The target is 4-diphosphocytidyl-2-C-methyl-D-erythritol kinase, a bacterial enzyme of isoprenoid precursor synthesis. The site consists of an exposed β-strand near its C-terminus, the helix beside it, and neighboring loops and strands.

Target sequence: MRILSLRSPAKVNLFLEVTGKREDGYHNLESILDTVSLYDLITLKENPGRIKVSLIKGSTPMDWTDLPQEKNLAYQAALLLKSEFKINRGVEIKIEKHISLSSGLGGGSSNAATVLLGLNKLWRINLPSEKLLGLAAKLGSDVPFFIKKGRCLARGRGEILFPLSPFPEIWYVIIVPEIKISTGDVYRQLSSLDLTKRKNSIKILSALEKGDLDKIGRYLFNRLEEVSLGNYPEIGDYKECLKKSGVLGALMSGSGGSLFGIAKDSKDAAKIASRLTKGKVFVVRSKEE

Starting minibinder, 63 residues: MKIRERPRFVVLETDDLEEFAEALPKLIHYGSLDHWVEDGKIILIVQPDNPNDIGDIVSEAEQ

In silico complex, binder last:
Amino acid sequence: MRILSLRSPAKVNLFLEVTGKREDGYHNLESILDTVSLYDLITLKENPGRIKVSLIKGSTPMDWTDLPQEKNLAYQAALLLKSEFKINRGVEIKIEKHISLSSGLGGGSSNAATVLLGLNKLWRINLPSEKLLGLAAKLGSDVPFFIKKGRCLARGRGEILFPLSPFPEIWYVIIVPEIKISTGDVYRQLSSLDLTKRKNSIKILSALEKGDLDKIGRYLFNRLEEVSLGNYPEIGDYKECLKKSGVLGALMSGSGGSLFGIAKDSKDAAKIASRLTKGKVFVVRSKEE
Amino acid sequence: MKIRERPRFVVLETDDLEEFAEALPKLIHYGSLDHWVEDGKIILIVQPDNPNDIGDIVSEAEQ
């Protein structure tokens, strides 16, 4: 019997632009993702032959899903390894949820990547990182990011990753509204997207290189925000709360509905957070893992 | 004796906004913080980067 305990981090998107539509129906994008210090806690316990996923209440009200465990990406990650490498052992995967489901913070994709990394060790498959990234891409476009972690520029469907400097460390205040947004639904509604007004990442990348937090806040951008605001106007109210709280910039993460603001430092983040009493509010920072 | 399991986070509560605002800067260095309002009280969670800090977090919060 073997047990591993692992942390499964969240992310935010500092920049997200849809750069084109592919013939296969997917979208090309350019995004800057940053790993943050908000974690689900995963316990992997080896067992004789079955994969079982259990969701356990964390520090927040749990968003239960009625979906079968086979639809959970963590289950699919274990099954992928089991089938690809003819593993006769099973695992019990316990996930203590702190990252809200369908909130734009990448919880599900992070859980899948964490299970790949954990089972690679627990089942002694010992794959190199390149093979793990290939398997991650089969599970979802965002899963490879959570294998690498840190801060990355992403291209393609989100699977082509270029690591960026871990500096500057950025303190975030995140508000998670009580809404659930399907990433697929948001992308399907992009049919009105005007690609002639496409933003590029040059300004925010330059600001990141210089550690200029004011410019990083100023150049935050998310093409998906306008779609999600159209469907869920209350996201706009939370964004205004962040703006009024004194952040350097505010943005919806991914397809939403979570919003984040950039603070000057840890003291500023604490001060901003003390002004926010609506929704669930996290104070977190950039992490390399 | 070895520790078999440590608490993984601390749950704090207050109905006093000033107390809440004073606690945040003291606790933020331990790890991630999250809060919400429940039944007229602010619930504050400290999830430490290092579980060995639980005792220090409790001491800090009680000051």

In the starting complex, binder residues L33 and H35 in strand 3 paired with the backbone of target V283 and V281. Binder helix 1 laid F20, L24, P25 and I28 along the target helix spanning S266 to S274. All structures and effects on binding described here were computed, and none was measured. Each mutant was built on the best design so far, called the reference, and compared with it.

## Mutant 1: R6T

Binder R6, in strand 1, had no lasting contact with the target. Carrying R6T, the binder was predicted to bind better than the starting design and became the reference. T6 made no lasting contact either, and binder S32 lost its hydrogen bond to the backbone of target S37, so the contacts did not explain the gain.

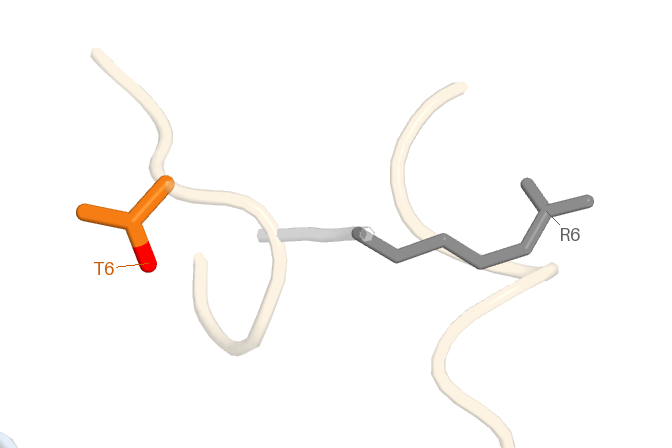
R6T, with the old side chain in gray overlaid on the new pose and the new one in orange; target residues, blue in close-ups, are too distant to appear here. These views use one predicted model apiece and draw its polar contacts as dashes; a bond that most other predictions lack is treated as absent in the text.

## Mutant 2: I45V

Binder I45, in strand 4, rested against target loop residue S59. Once I45V was introduced, the modelled binding became tighter, and the mutation was kept. V45 still touched S59. Valine is β-branched like isoleucine but one carbon smaller, and may have fitted beside the loop more easily.

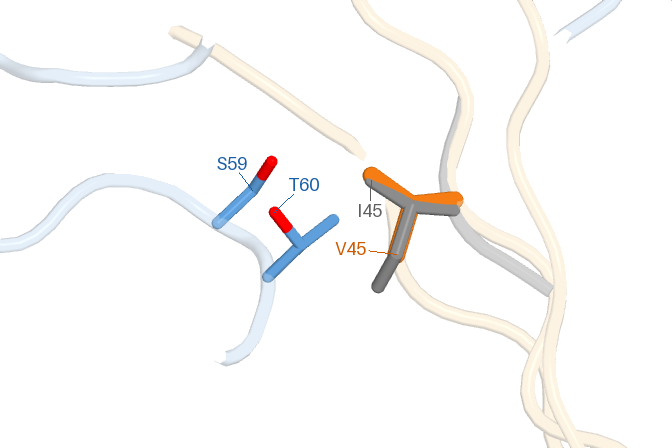
I45V beside target S59 and T60.

## Mutant 3: Q47S

In the reference, Q47 of binder strand 4 lay against target H98 and hydrogen-bonded to it. Judged against that design, Q47S conferred greatly diminished predicted binding and was dropped. S47 had no stable partner, and binder F9 lost touch with target G58. Serine was probably too short to bridge the gap that glutamine spanned.

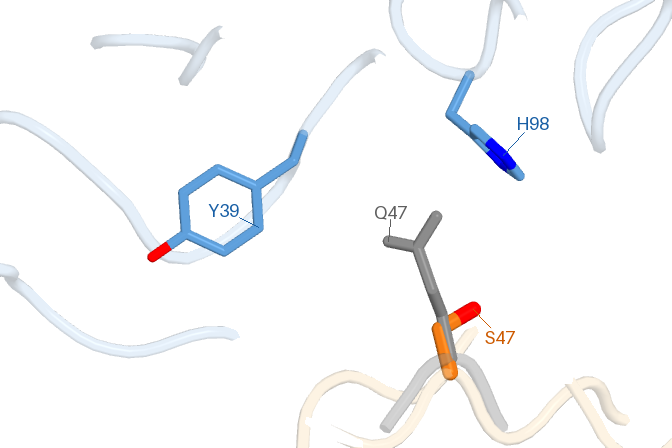
Q47S with target Y39 and H98.

## Mutant 4: F9I

The ring of F9, in binder strand 2, contacted target G58, S59 and H98. In silico, F9I lowered affinity sharply, so the reference stood. I9 reached only S59, and binder Q47 no longer packed against H98. A hydrophobic side chain that branches close to the backbone may have lacked the ring's reach while offering no polar bonds in exchange.

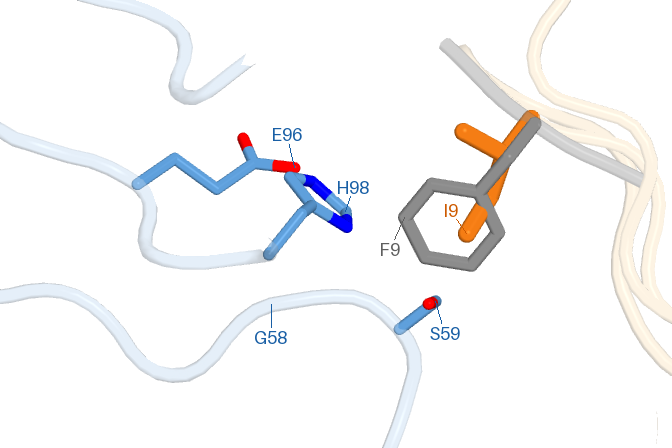
F9I among target G58, S59, E96 and H98.

## Mutant 5: L24N+W36Q

L24 of binder helix 1 sat against target A270, A273 and S274, while W36 of strand 3 covered target T60, P61 and K280. As a variant of the reference, L24N+W36Q was computed to be a far weaker binder and was discarded.

N24 kept A270 and hydrogen-bonded to S274, while Q36 touched and hydrogen-bonded to K280 alone. Binder F9 also lost target G58, and binder Q47 lost target H98. The new hydrogen bonds apparently could not replace broad nonpolar packing, although the cost could not be assigned to either mutation alone.

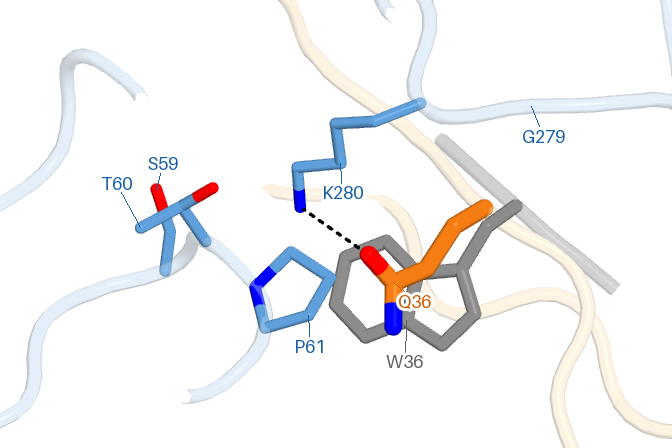
W36Q with target S59, T60, P61, G279 and K280.

## Mutant 6: D49E

Binder loop residue D49 formed a salt bridge with target R285. For the binder carrying D49E, predicted association was favored over the reference, and the mutation was carried forward. E49 paired with K287 as well as R285, though binder H35 lost a hydrogen bond to the backbone of target A273. The extra methylene likely let the carboxylate reach further into this basic patch.

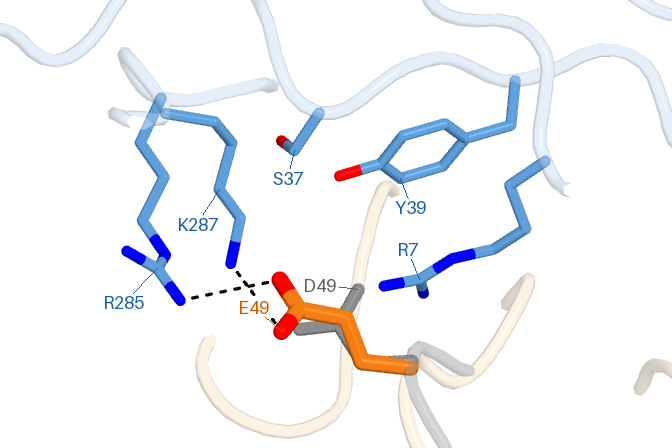
D49E with target R7, S37, Y39, R285 and K287.

## Mutant 7: V37N

V37, in binder strand 3, leaned on target loop residue T277. Carrying V37N, the binder showed impaired modelled binding relative to the reference, so valine stayed. N37 hydrogen-bonded to the T277 backbone instead of packing there, and binder H35 regained its bond to target A273. In this background, those bonds may not have repaid the cost of stripping water from an amide.

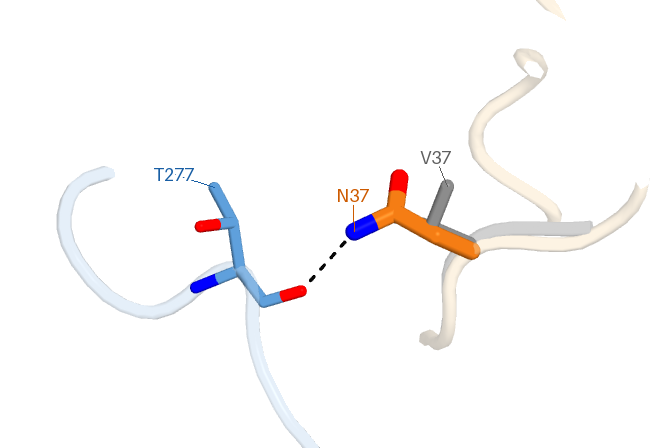
V37N next to target T277.

## Mutant 8: F9E

Binder F9 now touched target G58 and S59. Once F9E was introduced, the design became a tighter binder in the prediction and took over as the reference.

E9 lay against S59 and hydrogen-bonded to its side chain and backbone, despite the nearby negative charge of target E96. Binder D34 traded its salt bridge with target K280 for packing and a hydrogen bond at T60, and binder H35 recovered its bond to target A273. Unlike isoleucine, glutamate could engage the loop's polar groups, which plausibly outweighed both the lost ring and the repulsion.

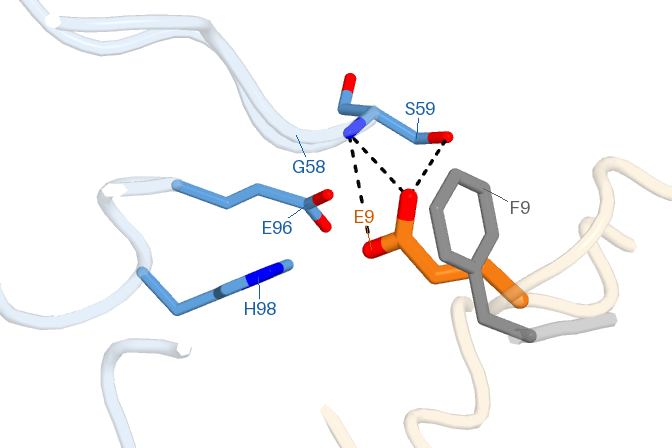
F9E among target G58, S59, E96 and H98.

## Mutant 9: R8Y

Binder loop residue R8 contacted target L41 and E96, forming a salt bridge with the latter. In silico, R8Y left affinity essentially unaltered and was not adopted. Y8 retained only L41, while binder E9 gained a hydrogen bond to target H98. Either the salt bridge contributed little or the new bond offset its loss.

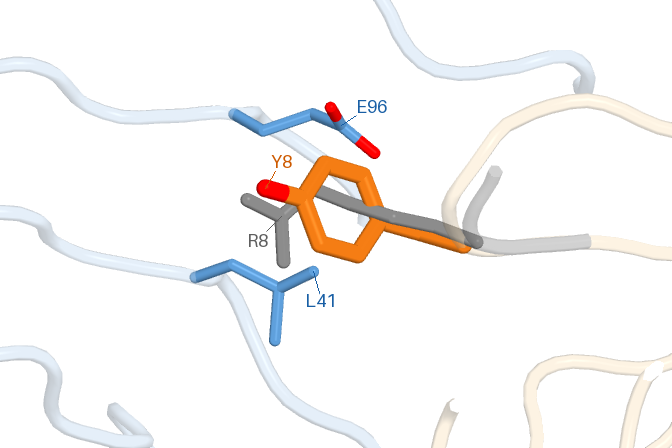
R8Y with target L41 and E96.

## Mutant 10: V45T

V45, in binder strand 4, still rested on target S59. As a variant of the reference, V45T was predicted to be about equally effective, and valine was retained. T45 only grazed S59 and T60. Threonine and valine are similar in shape, so together with I45V this suggested that size mattered more here than polarity.

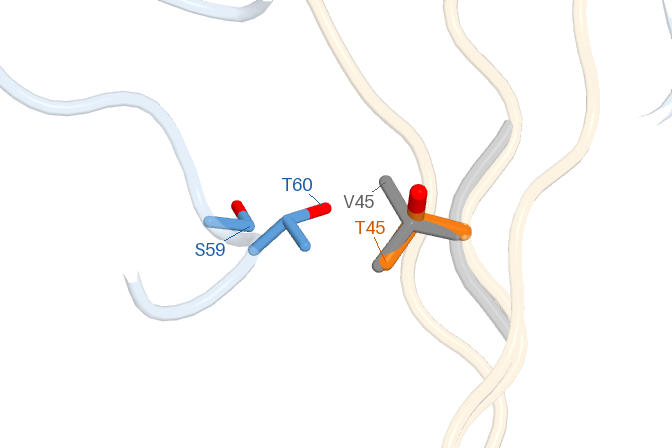
V45T beside target S59 and T60.

## Mutant 11: A21H

A21, in binder helix 1, was only just within reach of target S274. For the binder carrying A21H, computed association was disfavored relative to the reference, and alanine stayed. H21 made fuller contact with S274, so the contacts alone did not explain the loss. A bulky polar ring may have been awkward to accommodate between the helices.

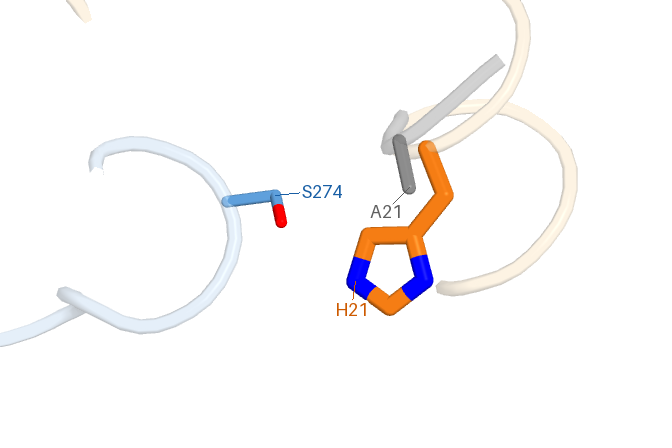
A21H next to target S274.

## Mutant 12: F20L

The neighboring binder residue, F20, set its ring against target S274. Judged against the reference, F20L conferred diminished binding in the model and was set aside. L20 scarcely reached S274, suggesting that the longer aromatic side chain was needed to cover this part of the target helix.

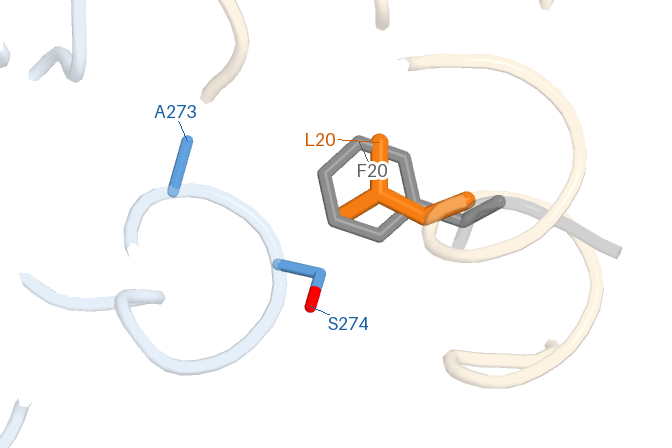
F20L with target A273 and S274.

## Mutant 13: R8N+D34I

Binder R8 lay against target L41 and formed its salt bridge with E96. D34, in binder strand 3, touched target T60 and F282 and hydrogen-bonded to T60. Carrying R8N+D34I, the binder was improved in predicted binding and became the reference.

N8 kept L41 and hydrogen-bonded to E96, while I34 kept F282 and let go of T60. Binder E9 gained a hydrogen bond to target H98, binder L33 settled against target V283, and binder E49 exchanged a salt bridge with target R7 for a backbone hydrogen bond. Isoleucine may have suited the F282 ring better than a carboxylate did, but neither mutation was tested alone.

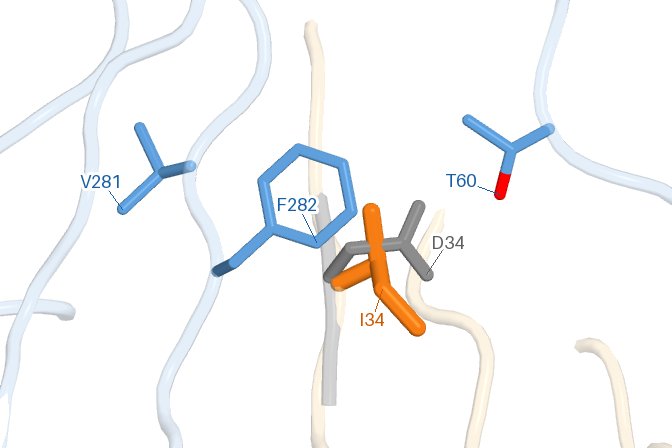
D34I with target T60, V281 and F282.

## Mutant 14: V37N

In the updated reference, binder V37 still leaned on target T277. Once V37N was introduced here, modelled binding became neither clearly tighter nor weaker, and valine was kept. N37 again hydrogen-bonded to the T277 backbone. The same local exchange had been unfavorable earlier, so its cost seemed to depend on the rest of the interface.

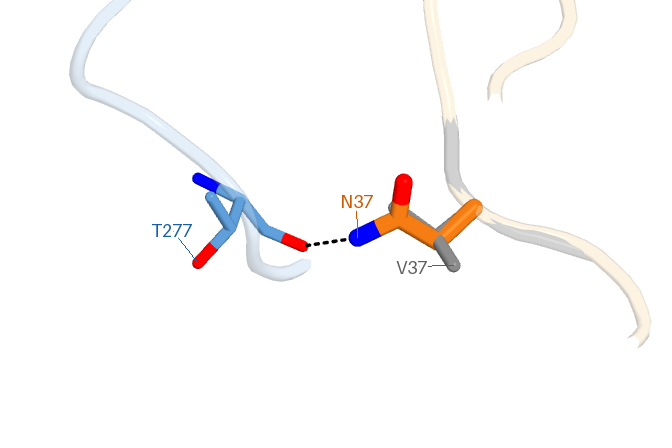
V37N beside target T277.

## Mutant 15: I34W+H35D

In binder strand 3, I34 contacted target F282. Binder H35 paired with the target V281 backbone, packed against A273 and V281, and hydrogen-bonded to the backbones of A273 and L276. Judged against the reference, I34W+H35D conferred much poorer predicted binding and was rejected.

W34 spread across target L38, T60, H98 and F282 and hydrogen-bonded to T60, but D35 kept only the backbone pairing. Binder L33, V37 and V45 also lost their packing against the target. Aspartate cannot normally donate hydrogen bonds to backbone carbonyls as histidine can, and the large tryptophan may have displaced its neighbors. Either change could have been responsible.

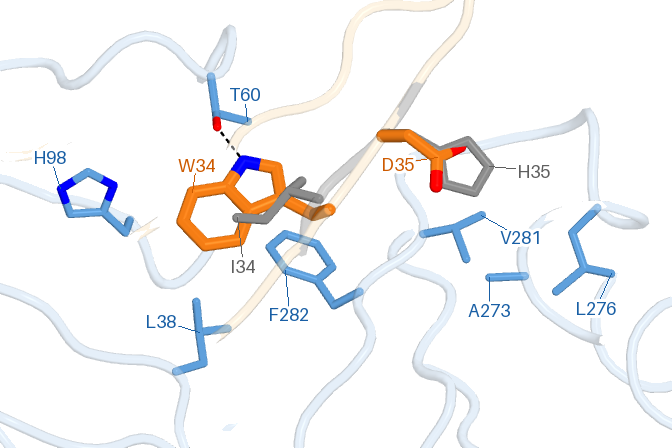
I34W+H35D with target L38, T60, H98, A273, L276, V281 and F282.

## The resulting design

The best design was mutant 13, carrying R6T+R8N+F9E+D34I+I45V+D49E. It was predicted to bind far better than the start, and its interface was modelled with confidence.

Final sequence: MKIRETPNEVVLETDDLEEFAEALPKLIHYGSLIHWVEDGKIILVVQPENPNDIGDIVSEAEQ

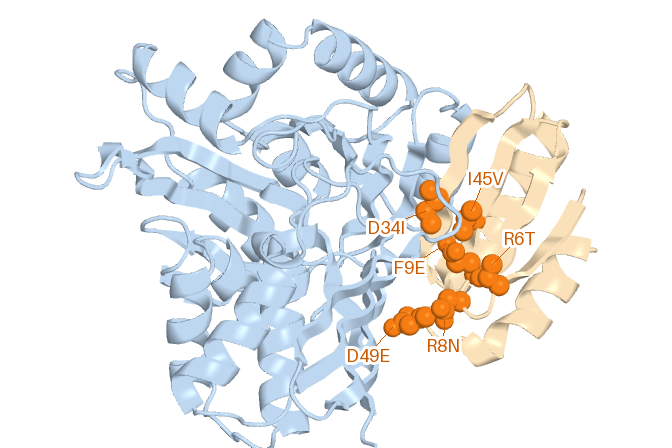
The final complex, with the target in pale blue, the binder in pale orange and side chains that differ from the start as orange spheres.

## What the predictions favored

The preferred designs paired binder L33 and H35 with the target strand at V283 and V281, with histidine also reaching the nearby target backbone. Nonpolar binder side chains surrounded this pairing: F20 and L24 on the target helix alongside the unvaried P25 and I28, I34 on F282, W36 across T60, P61 and K280, and V37 on T277.

Beyond that core, the predictions favored polar side chains with enough reach: glutamate at binder position 9 for target S59, glutamate at 49 for target R285 and K287, and glutamine at 47, which ended up bonded to the target Y39 backbone. Binder position 45 suited a small β-branched residue, while position 8 appeared tolerant, with every residue tried there touching target L41.

The changes to avoid in the binder, by these predictions, were shortening Q47 or F20, placing isoleucine at 9 or histidine at 21, making L24 and W36 polar together, and combining tryptophan at 34 with aspartate at 35.